Mutations at the interface of an antibody Fv with a fungal EthD domain

An aspartate held between an arginine and a lysine of the antibody marks the site examined here, on an EthD domain-containing protein from leotiomyceta. It lies in a loop between a helix and a strand that both present hydrophobic side chains. All structures and effects on binding come from computational prediction, and are best read as plausible estimates rather than measurements.

Target sequence: MPAIITVAYPRPSGEVKFDLQYYLDKHMPLVSKTWGPSGLKSWTITEHSEGPYVIQAILQWESAGAFGTAAATEGGKEIFADVPNFTDLQPIVLTGEVKGTWSA

Starting Fv: VH: QVQLQQSGPRLVRPSQTLSLTCAISGDSVTSKAAAWSWIRQSPSRGLEWLGRTRYFYGWKNEYAVSVKSRITVNPDTSRNQFTLQLNSVTPEDTALYYCARETRAGFLSGFDYWGQGTLVTVSS VL: QSALTQPASVSGSPGQSITISCTGTSSDVGGSPQVTWYQQHPDKAPKVLLYYVSIRASGVSSRFSGSKSGNTASLTISGLQAEDQADYHCSSPVNGDTLVFGGGTKLTVL

Computed backbone of the complex, before any changes:
């Protein structure tokens, strides 16, 4: 079953420190290179001016199992180790099976 | 390899300040991938997280509500260490005190390296 | 902030499976996927077993597994062995900024 993995960075009570330029230019290309061969199909990044999250990543995967396997490898550890280079926020991760789609 | 070495007194009188030091080797107190915490353990309360200091383009501290009015955790970058100060102690503060490194690698968080522990007794 | 609720003790025989629960509220376990489990042998500091509910730390046997439903996280140990006899602790962030441990569970292997 295709899956969507949502990674969302909570809005802190104080100053938001999130280097979006590094995230888009360095971190997400690392994710593509590392996890593309493992079943990652696409990613989309949103920045939120209001609400409980400041940055959201929407990752389309072949399956939830493919994400779980990829996250447990040395490549996954490298991706997680890169996070302090752009933020100290700890993201939440939501795993969802795709139950429907529509496209214009 | 990361090692945490604790030092400080093991007997403290009521109303005094408990001070402990944690020296770090194999990592830096300024690592953006880590936070540096104090945790205590007693038979009656089990493990109790007290507070942390962490560096991310500036120092940030977070403290447990139960001790927030009495606690300070300070980094010392020149000695690569961090300290606990707990003011106005009572016998209820008697516990085994640990310093610990909290890994903050992406969404994985946990205390992966611990000091040896210091049993602190608060008694007259 | 109250400790997360764990059973005080659990026992099992070699080869059996056991489960240890860790129950909190919507402000901690129920509101965060960041539940961490620790094993602590006598006179030793705790050691991480599982990160993020179910992700095993390096070197941890696949006999250890984790899950979460609502406000309760669970640690399951299958194929019990004598060396599994230890204290087990859970932890969770509280409102994203602070942290709380469970009261701890003593596992006895009979």
């Amino acid at each position: 079953m295709p899956a969507i993995i949502t990674v969302a960075y909570p809005r802190p009570s104080g100053e938001v420190k999130f280097d979006l330029q590094y995230y888009l230019d360095k971190h997400m290309p690392l994710v593509s290179k590392t996890w593309g061969p493992s079943g990652l199909k696409s990613w989309t990044i949103t920045e939120h001016s209001e609400g409980p999250y400041v940055i959201q990543a929407i990752l389309q995967w072949e399956s939830a199992g493919a994400f779980g396997t990829a996250a447990a490898t040395e490549g996954g550890k490298e991706i997680f180790a890169d996070v302090p280079n752009f933020t100290d926020l700890q993201p939440i991760v939501l795993t969802g099976e795709v139950k429907g789609t529509w496209s214009a | 390899q990361v090692q945490l070495q604790q030092s400080g007194p093991r007997l403290v009188r009521p109303s005094q300040t408990l001070s402990l030091t944690c020296a770090i080797s194999g990592d830096s107190v300024t690592s953006k991938a880590a936070a540096w915490s104090w945790i205590r353990q007693s038979p009656s309360r089990g493990l109790e997280w007290l507070g942390r200091t962490r560096y991310f383009y500036g120092w940030k501290n977070e403290y447990a509500v139960s001790v927030k009015s009495r606690i300070t955790v300070n980094p010392d970058t020149s000695r690569n260490q961090f300290t606990l100060q707990l003011n106005s102690v009572t016998p209820e503060d008697t516990a085994l005190y640990y310093c610990a490194r909290e890994t903050r690698a992406g969404f994985l968080s946990g205390f992966d390296y611990w000091g040896q522990g210091t049993l602190v007794t608060v008694s007259s | 902030q109250s400790a997360l609720t764990q059973p005080a003790s659990v026992s099992g025989s070699p080869g059996q499976s056991i489960t240890i629960s860790c129950t909190g509220t919507s402000s901690d376990v129920g509101g965060s996927p960041q539940v961490t489990w620790y094993q602590q042998h006598p006179d030793k500091a705790p050691k991480v077993l599982l990160y993020y509910v179910s992700i095993r730390a390096s070197g941890v046997s696949s006999r250890f597994s984790g899950s979460k439903s609502g406000n309760t996280a669970s640690l399951t140990i299958s194929g019990l062995q004598a060396e599994d006899q230890a204290d087990y602790h859970c932890s969770s962030p509280v409102n994203g900024d602070t942290l709380v441990f469970g009261g701890g569970t003593k596992l006895t292997v009979l």

Antibody residues are labelled HC (heavy chain) or LC (light chain) and numbered sequentially along each chain; unlabelled residues belong to the target. In the starting design, the initial running best, CDR-H2 meets Asp88 and Lys17, CDR-H3 covers Phe80, Gln90, Pro91 and Val93, and the light chain lies against Ile92 and Val93.

The first variant has leucine in place of both HC Arg54 and HC Arg104, and is a poorer predicted binder. HC Arg54 in CDR-H2 forms a salt bridge with Asp88, which leucine cannot do, while HC Arg104 in CDR-H3 rests against Gln90. The variant cannot be placed reliably on the target, so its contacts are unknown.

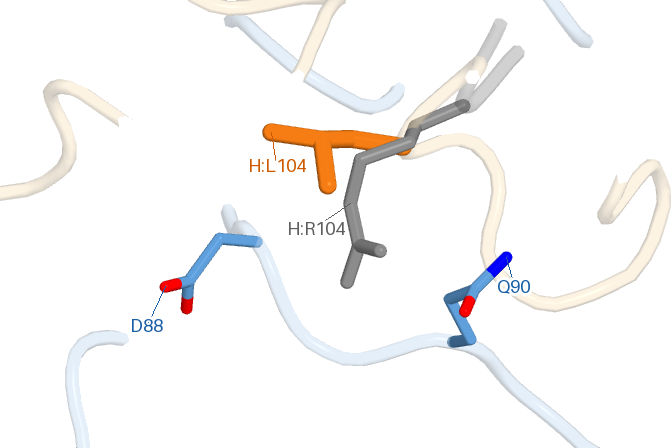
Leucine (orange) in place of HC Arg104 (gray), overlaid on the earlier pose, with target Asp88 and Gln90 in blue. Each close-up shows one of several predicted models, with close polar atoms joined by dashes; the text counts only contacts that most of the models share.

With tyrosine in place of HC Arg104 and valine in place of HC Ala105, predicted binding is reduced. The original CDR-H3 residues lie against Gln90 and Phe80, respectively. Branched valine may crowd a space suited to a methyl group, although no dependable structure emerges to show this.

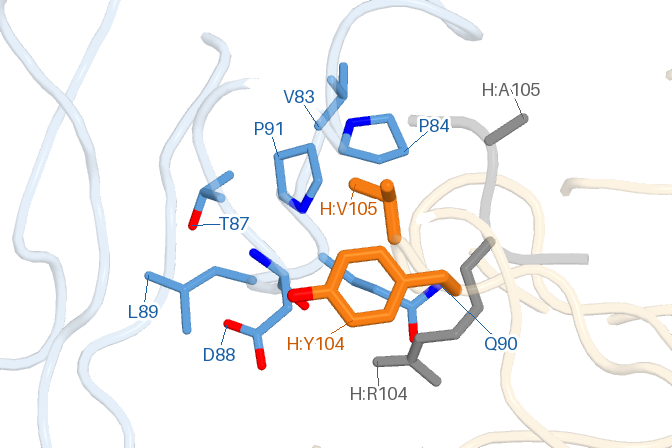
Tyrosine at HC 104 and valine at HC 105, overlaid on the earlier pose near Pro84, Asp88 and Gln90.

Tyrosine in place of HC Phe56, serine in place of HC Arg104 and tyrosine in place of HC Ser109 are together predicted to impair binding. HC Phe56 sits among Lys17, Pro84, Thr87 and Asp88, its backbone hydrogen-bonded to Lys17, whereas HC Ser109 only grazes Gln90. An added hydroxyl may fit poorly in the phenylalanine's niche, but the new arrangement is uncertain.

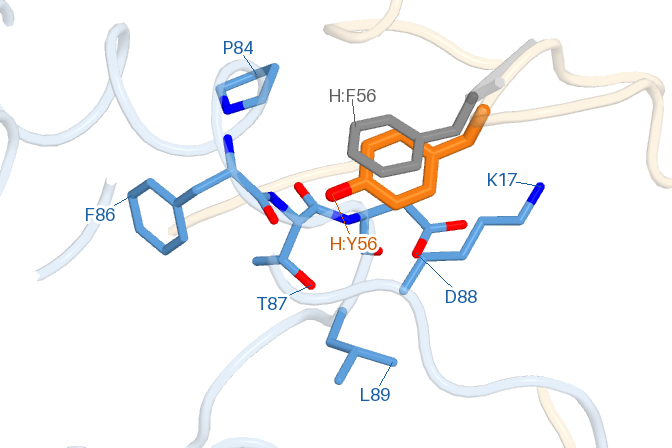
Tyrosine in place of HC Phe56, superposed on the earlier pose beside Lys17, Pro84 and Asp88.

The modelled interaction gets weaker with arginine in place of HC Phe56 and valine in place of HC Leu108. Arginine would exchange a well-packed ring for a positive charge near Lys17, while the leucine has only marginal contact with Phe80 and Gln90 to lose. Without a reliable complex, repulsion remains an inference.

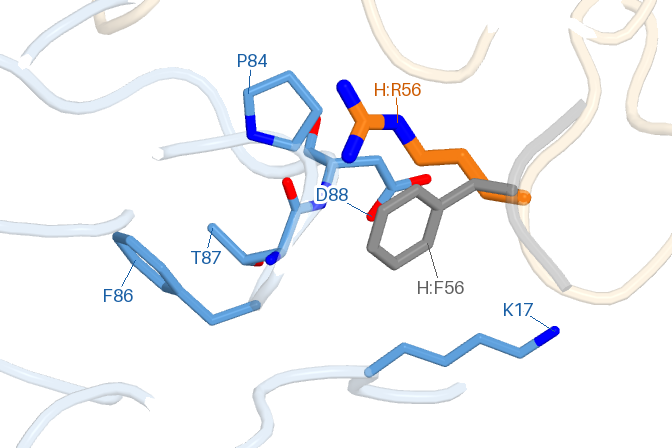
Arginine in place of HC Phe56, overlaid on the earlier pose with Lys17, Thr87 and Asp88.

Valine in place of HC Ala33, with tryptophan in place of HC Phe107, is predicted to be harmful. The CDR-H1 alanine touches Pro84, and the CDR-H3 phenylalanine lies on Phe80, Pro91 and Val93. Both mutations enlarge side chains already in contact, suggesting crowding, though the variant's position is unresolved.

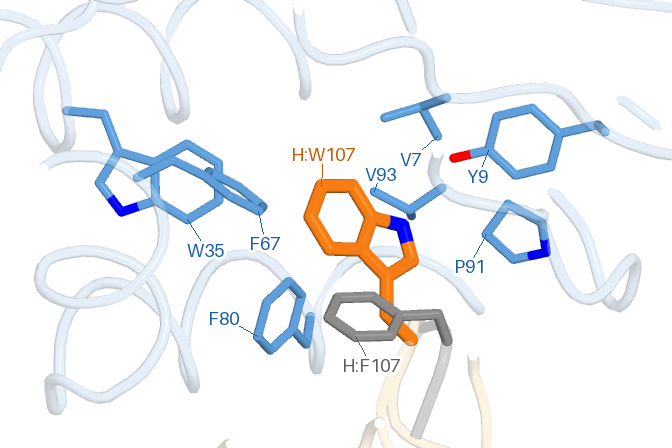
Tryptophan in place of HC Phe107, with Phe80, Pro91 and Val93.

A variant with arginine in place of HC Lys32, leucine in place of HC Tyr57 and alanine in place of HC Gly106 is a poorer predicted binder. Originally the lysine brushes Pro84 and Asn85, the tyrosine leans on Lys17, and the glycine shares a backbone hydrogen bond with Phe80. No trustworthy new contacts are available to explain the loss.

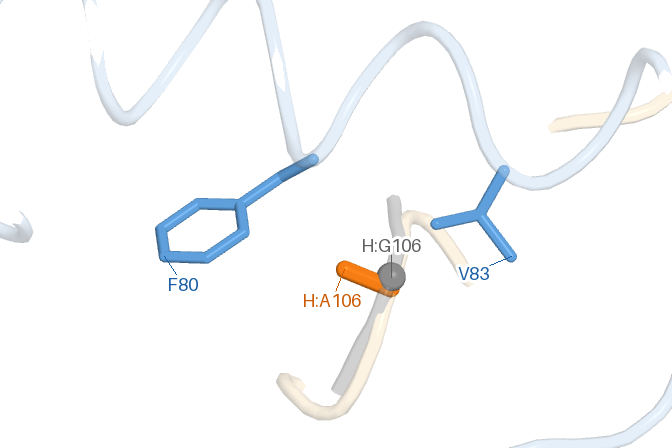
Alanine in place of HC Gly106, beside Phe80 and Val83.

Proline in place of HC Lys60 and leucine in place of HC Phe107 reduce predicted binding. Proline removes a CDR-H2 salt bridge to Asp88 and constrains the backbone, while leucine offers less surface to Phe80, Pro91 and Val93. The binding geometry is uncertain, and this pair alone cannot apportion the loss.

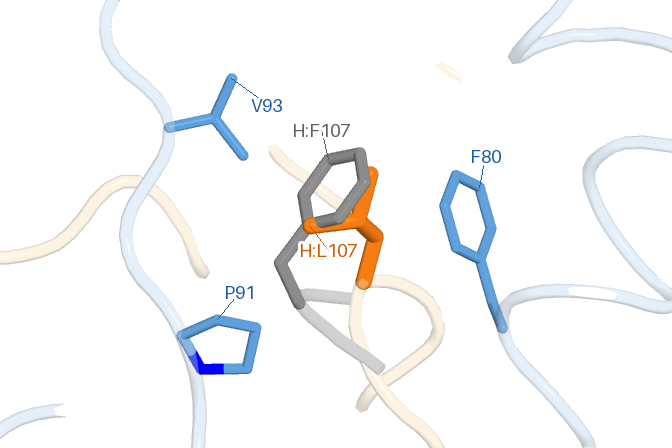
Leucine in place of HC Phe107, with Phe80, Pro91 and Val93.

With tryptophan in place of HC Phe56, serine in place of HC Arg104 and tyrosine in place of LC Gln34, the modelled interaction gets weaker. The CDR-L1 glutamine only skims Gln90 and Pro91. Tryptophan may be too large beside Pro84, or serine too short to reach Gln90, but the complex is too uncertain to tell.

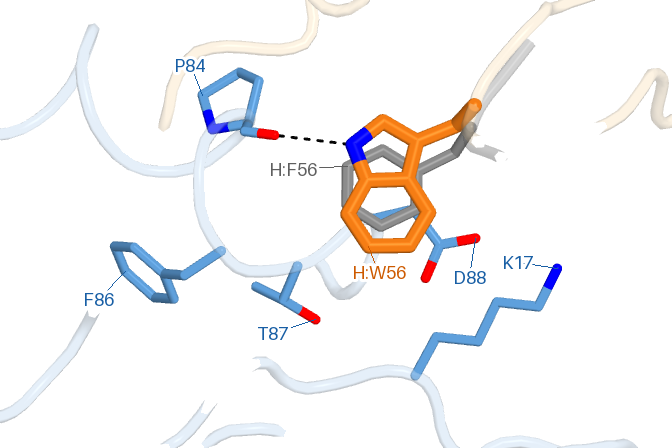
Tryptophan in place of HC Phe56, near Lys17, Pro84 and Asp88.

Arginine in place of HC Phe56, combined with threonine in place of HC Arg104, is predicted to impair binding. The ring beside Pro84 and the long side chain on Gln90 both disappear, and no convincing binding mode remains. Both positions recur in weaker variants, though never mutated alone.

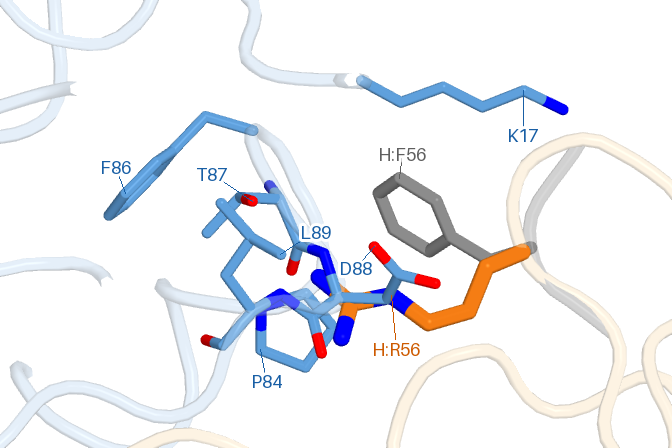
Arginine in place of HC Phe56, superposed on the earlier pose near Lys17, Pro84 and Asp88.

Tryptophan in place of HC Arg54 and histidine in place of LC Tyr52 leave predicted binding essentially unchanged, and are not retained. Tryptophan replaces the salt bridge to Asp88 with a hydrogen bond, suggesting that a neutral donor can serve here. In CDR-L2, histidine loses the tyrosine's packing and hydrogen bond with Val93. HC Phe56 also leaves Pro84, and the backbone bonds from HC Tyr57 to Lys17 and HC Gly106 to Phe80 lapse. The contacts do not explain why these losses cost so little.

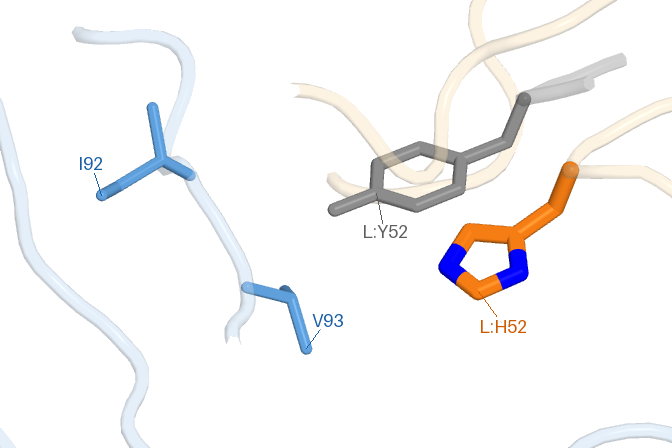
Histidine in place of LC Tyr52, with Ile92 and Val93.

Arginine in place of HC Gly58 and tyrosine in place of HC Ala105 give a poorer predicted binder. The CDR-H2 glycine has no stable contact, while the alanine abuts Phe80. Arginine might repel Lys17 and tyrosine might crowd Phe80, but neither can be located with confidence.

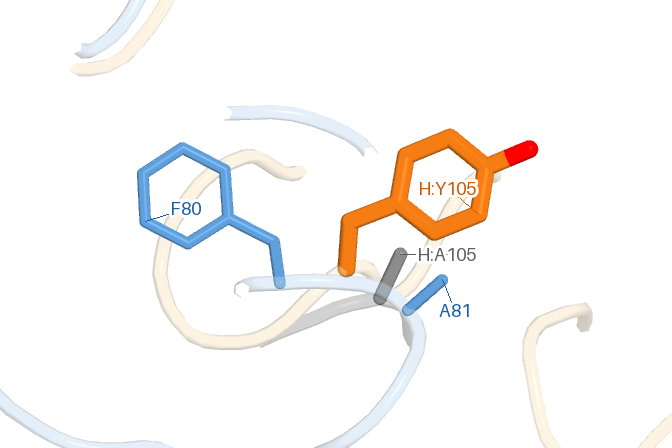
Tyrosine in place of HC Ala105, beside Phe80 and Ala81.

Predicted binding is reduced by valine in place of HC Lys32 together with tyrosine in place of HC Ser109. The original residues make only glancing contacts, the lysine with Pro84 and Asn85 and the serine with Gln90. The variant has no reliable placement, although a ring may be too bulky at HC 109.

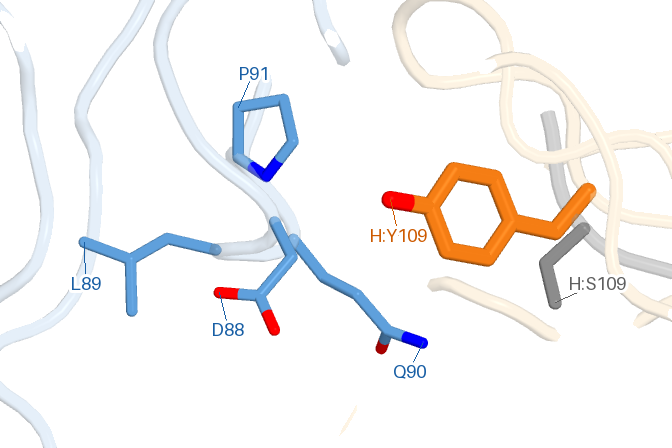
Tyrosine in place of HC Ser109, near Asp88, Gln90 and Pro91.

With aspartate in place of HC Gly58 and tyrosine in place of LC Gly31, the modelled interaction gets far stronger. Neither glycine holds a steady contact, whereas the aspartate forms a salt bridge with Lys17, despite the like charge of nearby Glu15, and the CDR-L1 tyrosine covers Ile92. Elsewhere, HC Arg104 gains a hydrogen bond to the Asp88 backbone and LC Pro33 reaches Val93, while HC Tyr57, HC Gly106 and LC Tyr52 lose their hydrogen bonds to the target. Added charge pairing and hydrophobic burial plausibly outweigh these losses, though their shares cannot be separated. This variant becomes the running best.

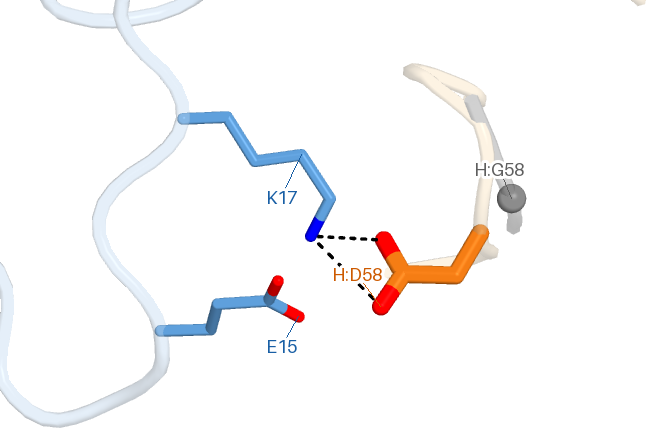
Aspartate in place of HC Gly58, with Glu15 and Lys17.

Arginine in place of HC Tyr57 and leucine in place of HC Phe107 are predicted to improve binding, and both are carried forward. Arginine keeps the packing against Lys17 and adds a salt bridge to Glu15, perhaps easing the repulsion from HC Asp58. Leucine retains Phe80 and Val93 but gives up Pro91 and Val7, which the ring reaches in the preceding design. HC Lys32 also settles against Pro84 and Asn85, hydrogen-bonding to the latter. Leucine's acceptability here hints that proline at HC 60 caused the earlier loss, although the background differs.

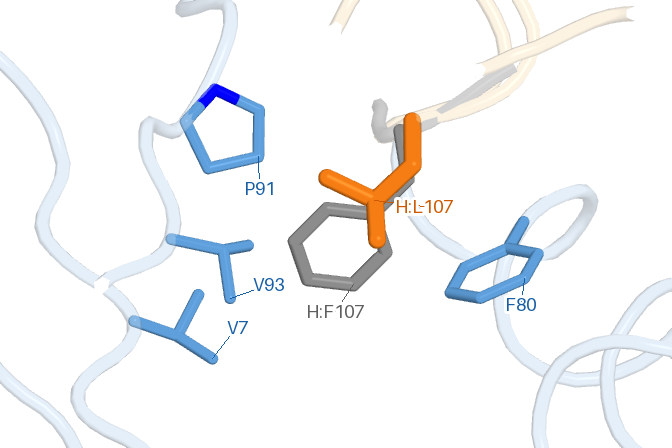
Leucine in place of HC Phe107, with Val7, Phe80, Pro91 and Val93.

Threonine in place of HC Phe56, tryptophan in place of HC Arg57 and methionine in place of HC Leu107 make a far poorer predicted binder. The mutations remove the ring packed between Lys17 and the Asp88 loop, withdraw the charge paired with Glu15, and alter the side chain on Phe80 and Val93. Any of these could contribute, and no credible complex is obtained to distinguish them.

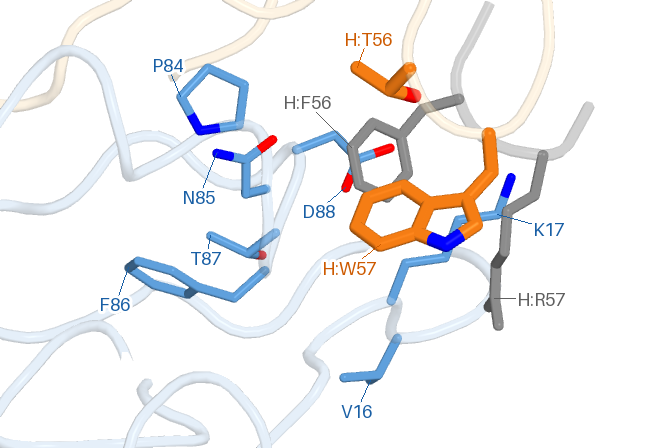
Threonine at HC 56 and tryptophan at HC 57, near Lys17, Pro84 and Asp88.

Predicted binding is improved by glycine in place of HC Arg57 with alanine in place of both LC Val35 and LC Ser54, giving a new running best. Glycine forfeits the Glu15 salt bridge and scarcely reaches Lys17, and HC Lys32 loses its hold on Pro84 and Asn85. Neither light-chain position has a stable target contact before or after. The contacts therefore do not explain the gain, which might reflect altered loop conformations.

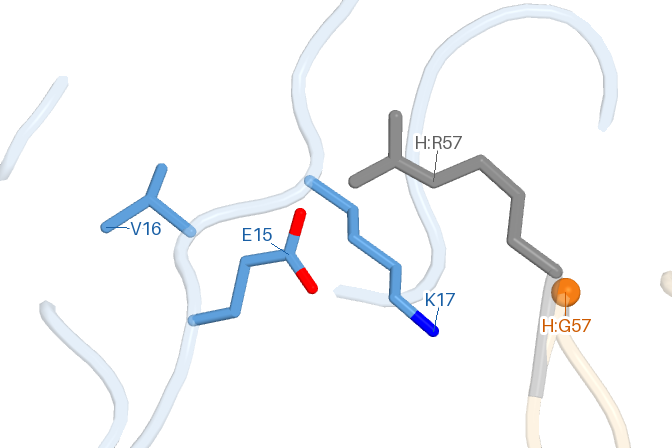
Glycine in place of HC Arg57, beside Glu15, Val16 and Lys17.

Glycine in place of HC Ala105 and proline in place of LC Ser32 are predicted to be harmless but no real help, so the running best stands. The alanine by now only brushes Phe80, Ala81 and Pro84, and glycine remains in light contact with Phe80 and Pro84. Proline lies against Ile92 as serine does, although a hydrogen bond from LC Tyr31 to Tyr53 on the target is lost.

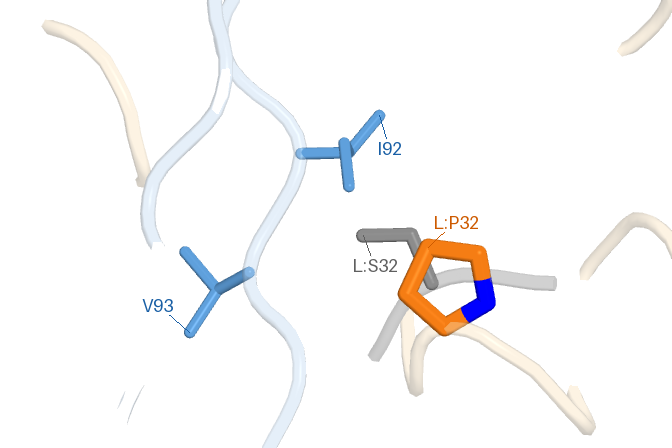
Proline in place of LC Ser32, with Ile92 and Val93.

The best design overall carries HC Gly57, HC Asp58, HC Leu107, LC Tyr31, LC Ala35 and LC Ala54. It is a far better predicted binder than the start, with a confidently modelled interface.

Final Fv: VH: QVQLQQSGPRLVRPSQTLSLTCAISGDSVTSKAAAWSWIRQSPSRGLEWLGRTRYFGDWKNEYAVSVKSRITVNPDTSRNQFTLQLNSVTPEDTALYYCARETRAGLLSGFDYWGQGTLVTVSS VL: QSALTQPASVSGSPGQSITISCTGTSSDVGYSPQATWYQQHPDKAPKVLLYYVAIRASGVSSRFSGSKSGNTASLTISGLQAEDQADYHCSSPVNGDTLVFGGGTKLTVL

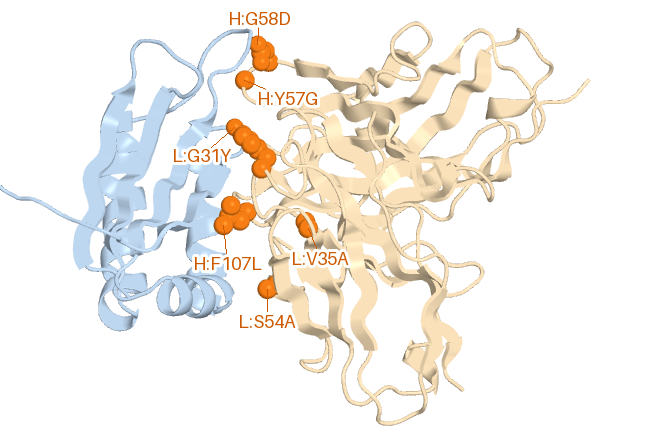
The final complex, with the target pale blue, the antibody pale orange and side chains that differ from the start as orange spheres.

On the polar side of this site, the predictions favor complementary charges around an aromatic anchor. HC Arg54 and HC Lys60 pair with Asp88, HC Asp58 pairs with Lys17, and HC Phe56 packs between those target residues, while HC Ala33 meets Pro84. HC 57 appears to need no side chain. Gln90 is met by the long HC Arg104 and a hydrogen bond from the small HC Ser109.

On the helix and strand, the predictions favor hydrophobic cover: HC Leu107 on Phe80 and Val93, HC Leu108 on Lys77 and Phe80, LC Ile55 across Ala71, Ala72, Lys77 and Phe80, and LC Tyr31 alongside LC Ser32 on Ile92. Hydrogen bonds border this surface, from LC Tyr31 to Tyr53, LC Gln34 to the Pro91 backbone, and the LC Arg56 backbone to Lys77. The predictions disfavor replacing HC Phe56 or HC Arg104, giving Asp88 partners that cannot donate a hydrogen bond, and adding bulk at HC 33, 105, 106 or 109, although each of these cautions rests on mutations made in combination.